Engineer: A histidine on one of the target's helices stands out, because separate helices of the binder converge on it. The target is an Nmd3 N-terminal domain-containing protein from Chloroherpeton thalassium, and the binder is a 68-residue minibinder.

Target sequence: MAMVKCSSKRKSQRLSQSSVQSRYDQFSWPEATFCPTCGALYLNGRWTWQKRDSHQHQSQCPACQRTQENQPAGQIELRGKFLKVHHHEIINLILTTEETEKAAHPLERIMSISDQDDTVVIRTTGIHMACRIGKALSRSYKGDYDFQYGDHEQFILVSWKREL

Starting binder: QESFDEVVARFLRSGRMSNAELARATRELAGRQVPEGREPSIAKESMVYYQLFYAYKRAKREARERAQ

Predicted structure:
Amino acid sequence: MAMVKCSSKRKSQRLSQSSVQSRYDQFSWPEATFCPTCGALYLNGRWTWQKRDSHQHQSQCPACQRTQENQPAGQIELRGKFLKVHHHEIINLILTTEETEKAAHPLERIMSISDQDDTVVIRTTGIHMACRIGKALSRSYKGDYDFQYGDHEQFILVSWKREL
Amino acid sequence: QESFDEVVARFLRSGRMSNAELARATRELAGRQVPEGREPSIAKESMVYYQLFYAYKRAKREARERAQ
Repeated sequence: MAMVKCSSKRKSQRLSQSSVQSRYDQFSWPEATFCPTCGALYLNGRWTWQKRDSHQHQSQCPACQRTQENQPAGQIELRGKFLKVHHHEIINLILTTEETEKAAHPLERIMSISDQDDTVVIRTTGIHMACRIGKALSRSYKGDYDFQYGDHEQFILVSWKREL
Repeated sequence: QESFDEVVARFLRSGRMSNAELARATRELAGRQVPEGREPSIAKESMVYYQLFYAYKRAKREARERAQ
């Protein structure tokens, strides 16, 4: 399945290149390699949620590595009074978006949700997760939506803001 | 007062997890994780919501798999 790319409709300037991204560029593992942290299994060239009774190889998958090392591939910044009033509806949309994307693409996950002053910051292990969440927010709740890729498209910063 | 695990068990018994019930349980559990007299932040509530959401989904999937 081809990964979904962010729309260029509201595209902003590119971000600076991050040299940290190169540590996560491994592209193959032995067949049936099992991630002991999350349970993902590498089959036919991709990580999956399929199950097996035994595992010949173990290696932490890139998503778990990024999470452990706090090295996100994407960041989403949510602002505005609408968020403060409707935050449970908004988090539900974010989680259902993640559930769908993670089922099809196991390396795309939310790593953390934190506060930074008046901004809620969500970090993701994959670029497409951040893009999908930003698009879902814009589509469902409108507001001001922007995104910026880092150099070589190895990182994305997504922004969404809505006042009441 | 329900624990995190008791909330998940209750959702499993009812066979559903409505947004309103999840939000209510989230406010209760997140409130216990902050000092008295303070409200949990949006991020704190969001993380508790996240944890309940996936704990229920995981438990429901595991129960279905055991039935097979």

How do they fit together?

Analyst: The structures and outcomes here are all predictions, with no binding measurements behind them. That histidine is the target's His88, touched by binder helices 2 and 3. Helix 3 makes most of the contacts, running from the target's His87 and Val120, across Ile91, Leu95 and Ile113, to Glu98 and Glu99.

Engineer: What does Arg32→Gln/Tyr50→Arg do in the binder?

Analyst: It scores above the start and becomes the baseline. On helix 3, Arg50 keeps the tyrosine's packing against the target's Leu95 and Ile110, adding a salt bridge to Glu98 and a hydrogen bond to the Ile110 backbone. Position 32, on helix 2, makes no lasting target contact either way. Arginine is the likelier cause, though the swaps come together.

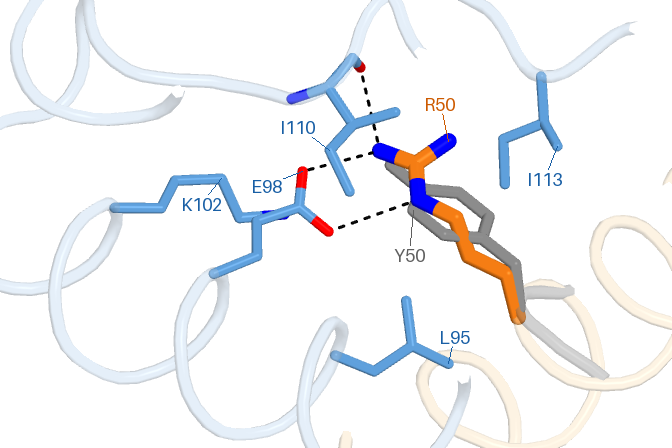
Tyr50→Arg near the target's Leu95, Glu98 and Ile110, with the old side chain gray, the new one orange and target residues blue. Dashes in these pictures mark polar contacts in a single prediction; a bond that most other predictions lack is treated as absent in the text.

Engineer: And Ser14→Ala/Ile42→Met?

Analyst: This pair is expected to help, and both swaps carry forward. Position 14, on helix 1, stays out of the interface. Met42, early in helix 3, touches the same target residues as isoleucine: Leu83, Lys84, His87 and Val120. Its flexible chain may fit them better, but the contacts don't explain the gain.

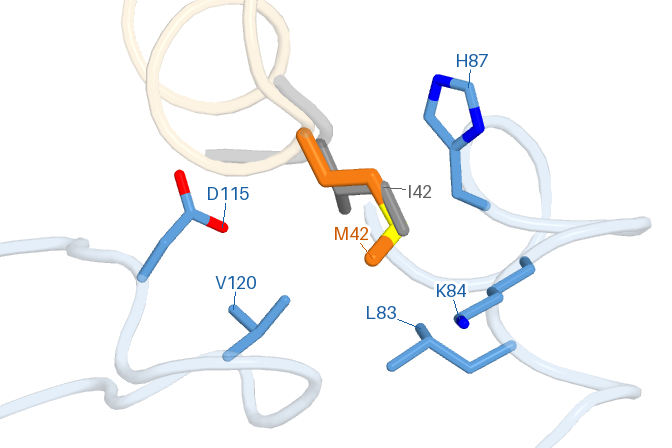
Ile42→Met among the target's Leu83, Lys84, His87 and Val120.

Engineer: How does Arg50→Glu fare?

Analyst: It scores far below the baseline, and no reliable binding arrangement emerges. A negative charge replaces the positive one that pairs with the target's Glu98, so repulsion is a plausible cause.

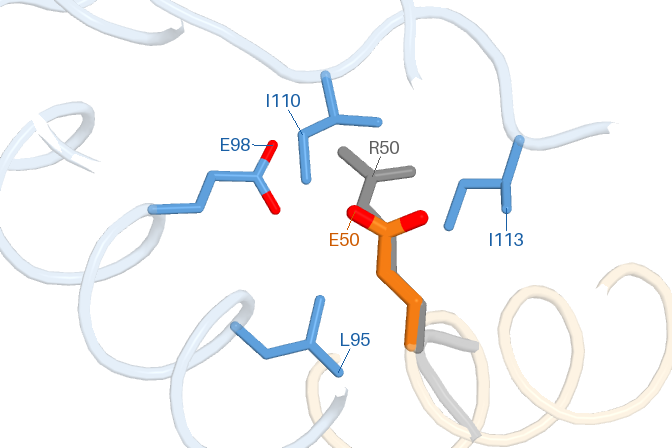
Arg50→Glu, overlaid on the earlier pose, near the target's Leu95, Glu98 and Ile110.

Engineer: What about Arg50→Gln?

Analyst: That is expected to hurt. Glutamine gives up the target's Glu98, Leu95 and Ile110, instead resting on Ile113 and hydrogen-bonding to its backbone. Other contacts shift, with the binder's Met42 leaving Leu83 and Val120. A neutral amide apparently replaces only part of what arginine offers.

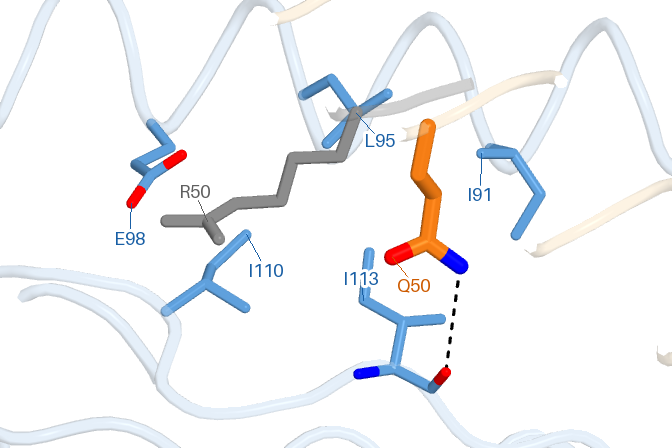
Arg50→Gln beside the target's Leu95, Glu98, Ile110 and Ile113.

Engineer: Where does Met42→Ala land?

Analyst: Far below the baseline, with the binder's placement uncertain. A lone methyl group probably leaves empty the space methionine fills between the target's Leu83, Lys84, His87 and Val120.

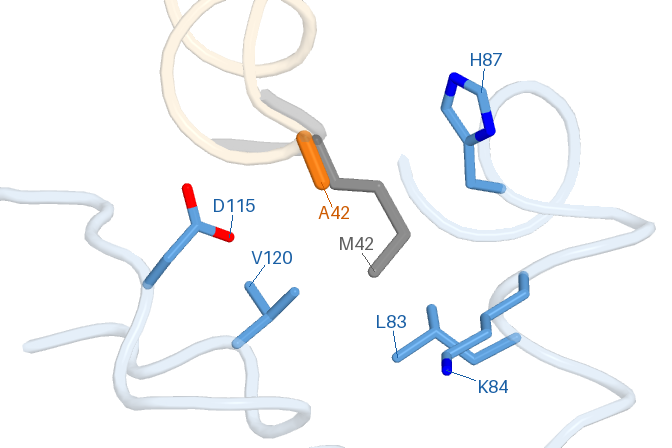
Met42→Ala, overlaid on the earlier pose, among the target's Leu83, Lys84, His87 and Val120.

Engineer: And Arg50→Met?

Analyst: The expected harm is large. Methionine lies against the target's Leu95 and Ile113, but the salt bridge and backbone hydrogen bond are gone, and the binder's Tyr54 and Lys57 lose packing too. Length and hydrophobicity seem insufficient here. Glutamine's backbone hydrogen bond may be why it suffers less.

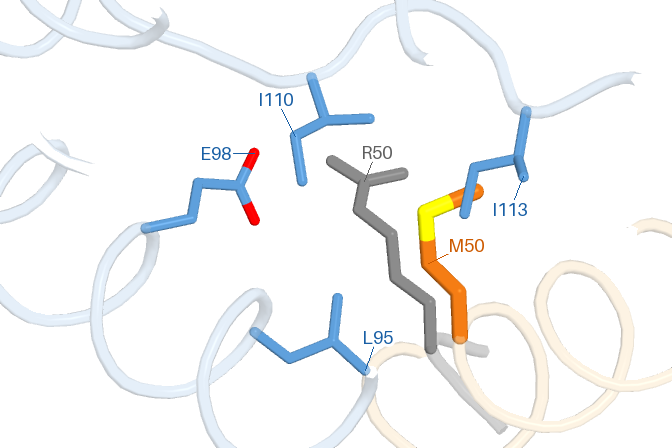
Arg50→Met near the target's Leu95, Glu98, Ile110 and Ile113.

Engineer: What comes of Ala43→Leu/Ser46→Phe?

Analyst: The variant scores well below the baseline, a large drop. Both positions are on helix 3. Leu43 still touches the target's Ile113, Ser114 and Asp115, and Phe46 adds Ile94 to serine's partners, Ile91 and Ile113. But Asp115 loses its hydrogen bonds to the binder's Ser41 and the backbone at 43. The bulk may wedge the helix away, though neither swap can be blamed alone.

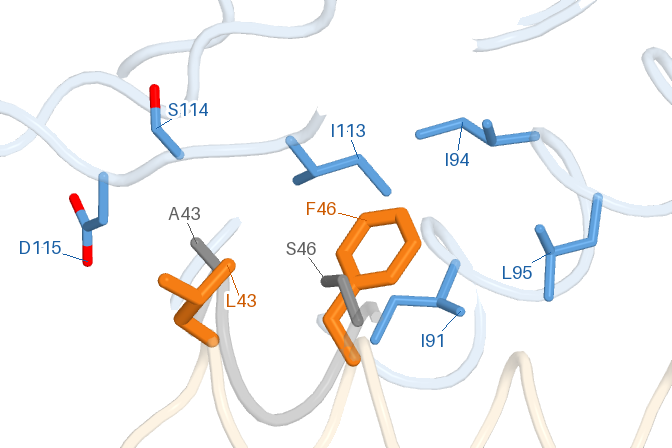
Ala43→Leu/Ser46→Phe against the target's Ile91, Ile94, Ile113 and Asp115.

Engineer: How about Phe53→Tyr?

Analyst: It is expected to hurt badly, and the model settles on no trustworthy complex. The helix 3 phenylalanine lies against the target's Leu95 and Glu99. Tyrosine adds only a hydroxyl, which may lack room or a hydrogen-bonding partner there.

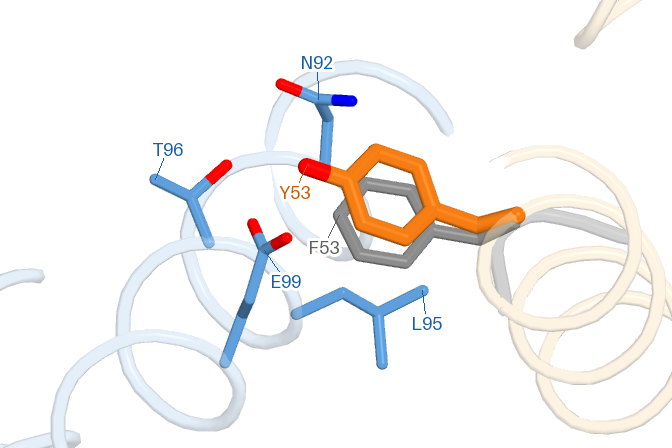
Phe53→Tyr, overlaid on the earlier pose, near the target's Leu95, Thr96 and Glu99.

Engineer: And Ala23→Val/Ala43→Val?

Analyst: Together they score far below the baseline. Val23, on helix 2, still touches the target's His88, while Val43 keeps alanine's contacts and adds Val120. However, the binder's Met42 loses Val120, Ser46 loses Ile113, and Asn19 loses its hydrogen bond to Asn92. Crowding by either branched side chain could explain this.

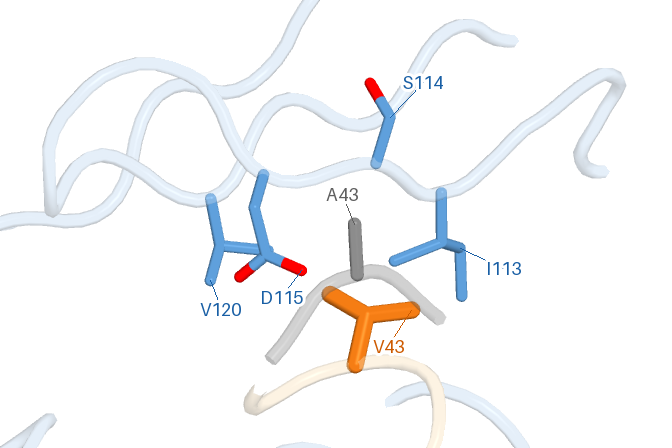
Ala43→Val beside the target's Ile113, Ser114, Asp115 and Val120.

Engineer: What happens with Arg27→Leu/Tyr54→His?

Analyst: The pair is expected to hurt considerably. Leu27, on helix 2, touches the target's His88 as arginine does. His54, on helix 3, keeps a hydrogen bond to Glu98, but loses tyrosine's packing on Glu98 and Lys102 and its bond to the Glu99 backbone. That points toward the smaller ring, without clearing leucine.

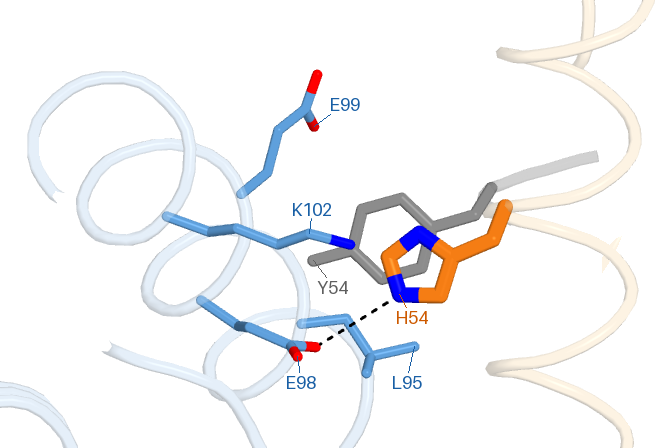
Tyr54→His near the target's Glu98, Glu99 and Lys102.

Engineer: How does Met42→Val compare?

Analyst: It falls far below the baseline. Valine retains the target's His87 and Val120 but misses Leu83 and Lys84. Isoleucine and methionine reach those, whereas valine and alanine are shorter, so reach seems to matter.

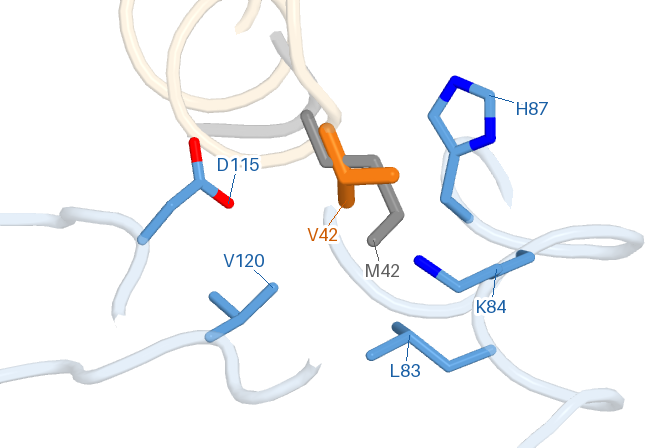
Met42→Val among the target's Leu83, Lys84, His87 and Val120.

Engineer: What about Phe53→Lys/Lys57→His?

Analyst: A large loss is expected, and the predicted docking becomes unreliable. The variant removes both the ring against the target's Leu95 and the lysine, a turn further along helix 3, that forms a salt bridge with Glu99. Either could be responsible.

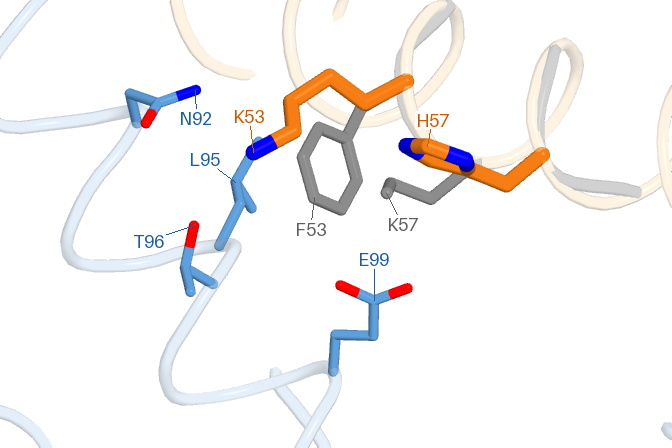
Phe53→Lys/Lys57→His, overlaid on the earlier pose, near the target's Leu95, Thr96 and Glu99.

Engineer: And Lys57→Ser by itself?

Analyst: It scores far below the baseline, again without a dependable placement. Serine is too short to lie along the target's Glu99 as lysine does, and has no charge to pair with it. That pairing likely secures this end of the helix.

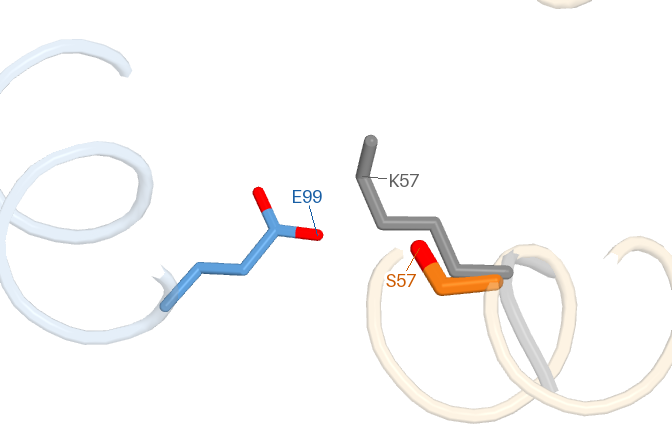
Lys57→Ser, overlaid on the earlier pose, beside the target's Glu99.

Engineer: What does Tyr54→Lys do?

Analyst: It is expected to hurt severely, leaving the binder's position unresolved. Lysine might seem suited to the target's Glu98 and Glu99, but Lys102 is also close. Charge apparently cannot replace tyrosine's broad ring and hydrogen bonds.

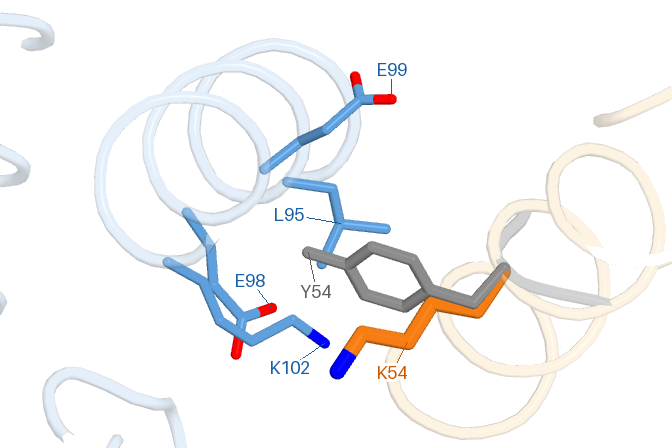
Tyr54→Lys, overlaid on the earlier pose, near the target's Glu98, Glu99 and Lys102.

Engineer: How does Ala23→Ser fare?

Analyst: This one scores above the baseline and takes its place. Serine keeps alanine's contact with the target's His88 and adds a hydrogen bond to it. The binder's Thr26 also comes against His88, although Tyr54 loses Lys102. A small hydroxyl probably suits histidine by offering a polar partner with little added bulk.

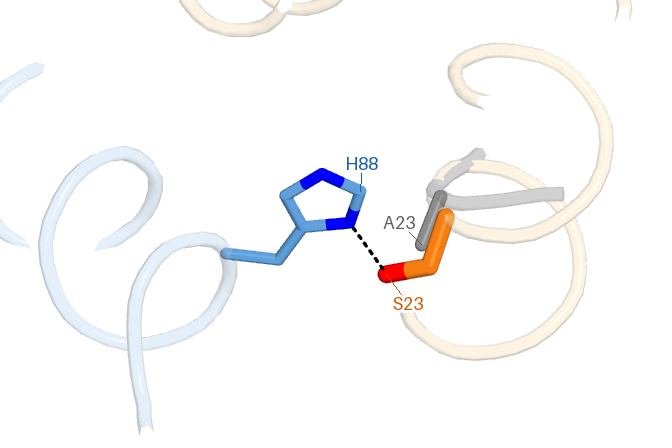
Ala23→Ser beside the target's His88.

Engineer: And Ser23→Ala/Tyr54→Phe?

Analyst: It scores far below the new baseline. Restoring alanine removes the hydrogen bond to the target's His88, and the binder's Thr26 loses contact there. Phe54 still rests on Glu98 and Glu99 but lacks tyrosine's hydrogen bonds. The drop seems bigger than serine's earlier gain, suggesting that the tyrosine hydroxyl matters too.

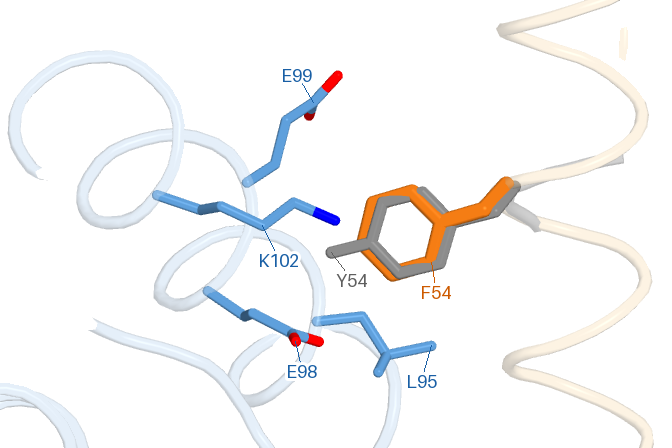
Tyr54→Phe near the target's Leu95, Glu98, Glu99 and Lys102.

Engineer: Which design comes out best overall?

Analyst: The one carrying Ser14→Ala/Ala23→Ser/Arg32→Gln/Ile42→Met/Tyr50→Arg. It scores far above the start, and its interface is predicted with confidence.

Final binder: QESFDEVVARFLRAGRMSNAELSRATRELAGQQVPEGREPSMAKESMVYRQLFYAYKRAKREARERAQ

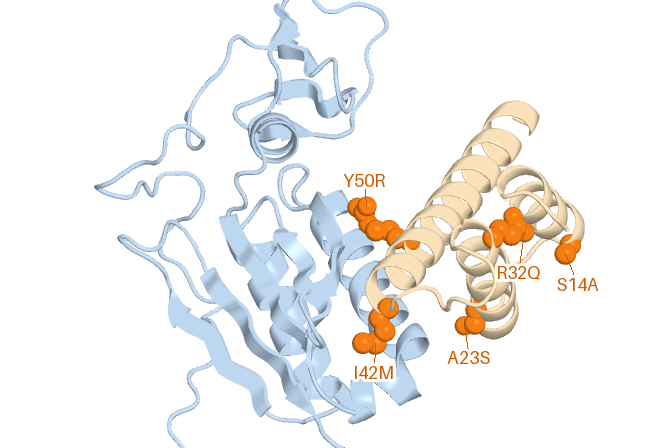
The whole final complex, with the target pale blue, the binder pale orange and side chains that differ from the start as orange spheres.

Engineer: So what does this target want from a binder?

Analyst: The predictions favor an interface carried by helix 3. Binder position 42 calls for a long hydrophobic side chain, such as methionine, reaching the target's Leu83, Lys84, His87 and Val120. Position 53 favors phenylalanine against Leu95. Around the target's Glu98 and Glu99, the preferred binder residues combine packing with polar bonds: Arg50, Tyr54 and Lys57. On helix 2, a small hydroxyl at 23 suits the target's His88. The binder's Tyr49 keeps its contacts with His88, Ile91, Asn92 and Leu95, but no variant tests it.

The predictions argue against shortening 42 or 57, removing or reversing the charge at 50, adding a hydroxyl at 53, or replacing the tyrosine at 54. Small residues also look safer at 43 and 46, though that evidence comes only from paired swaps.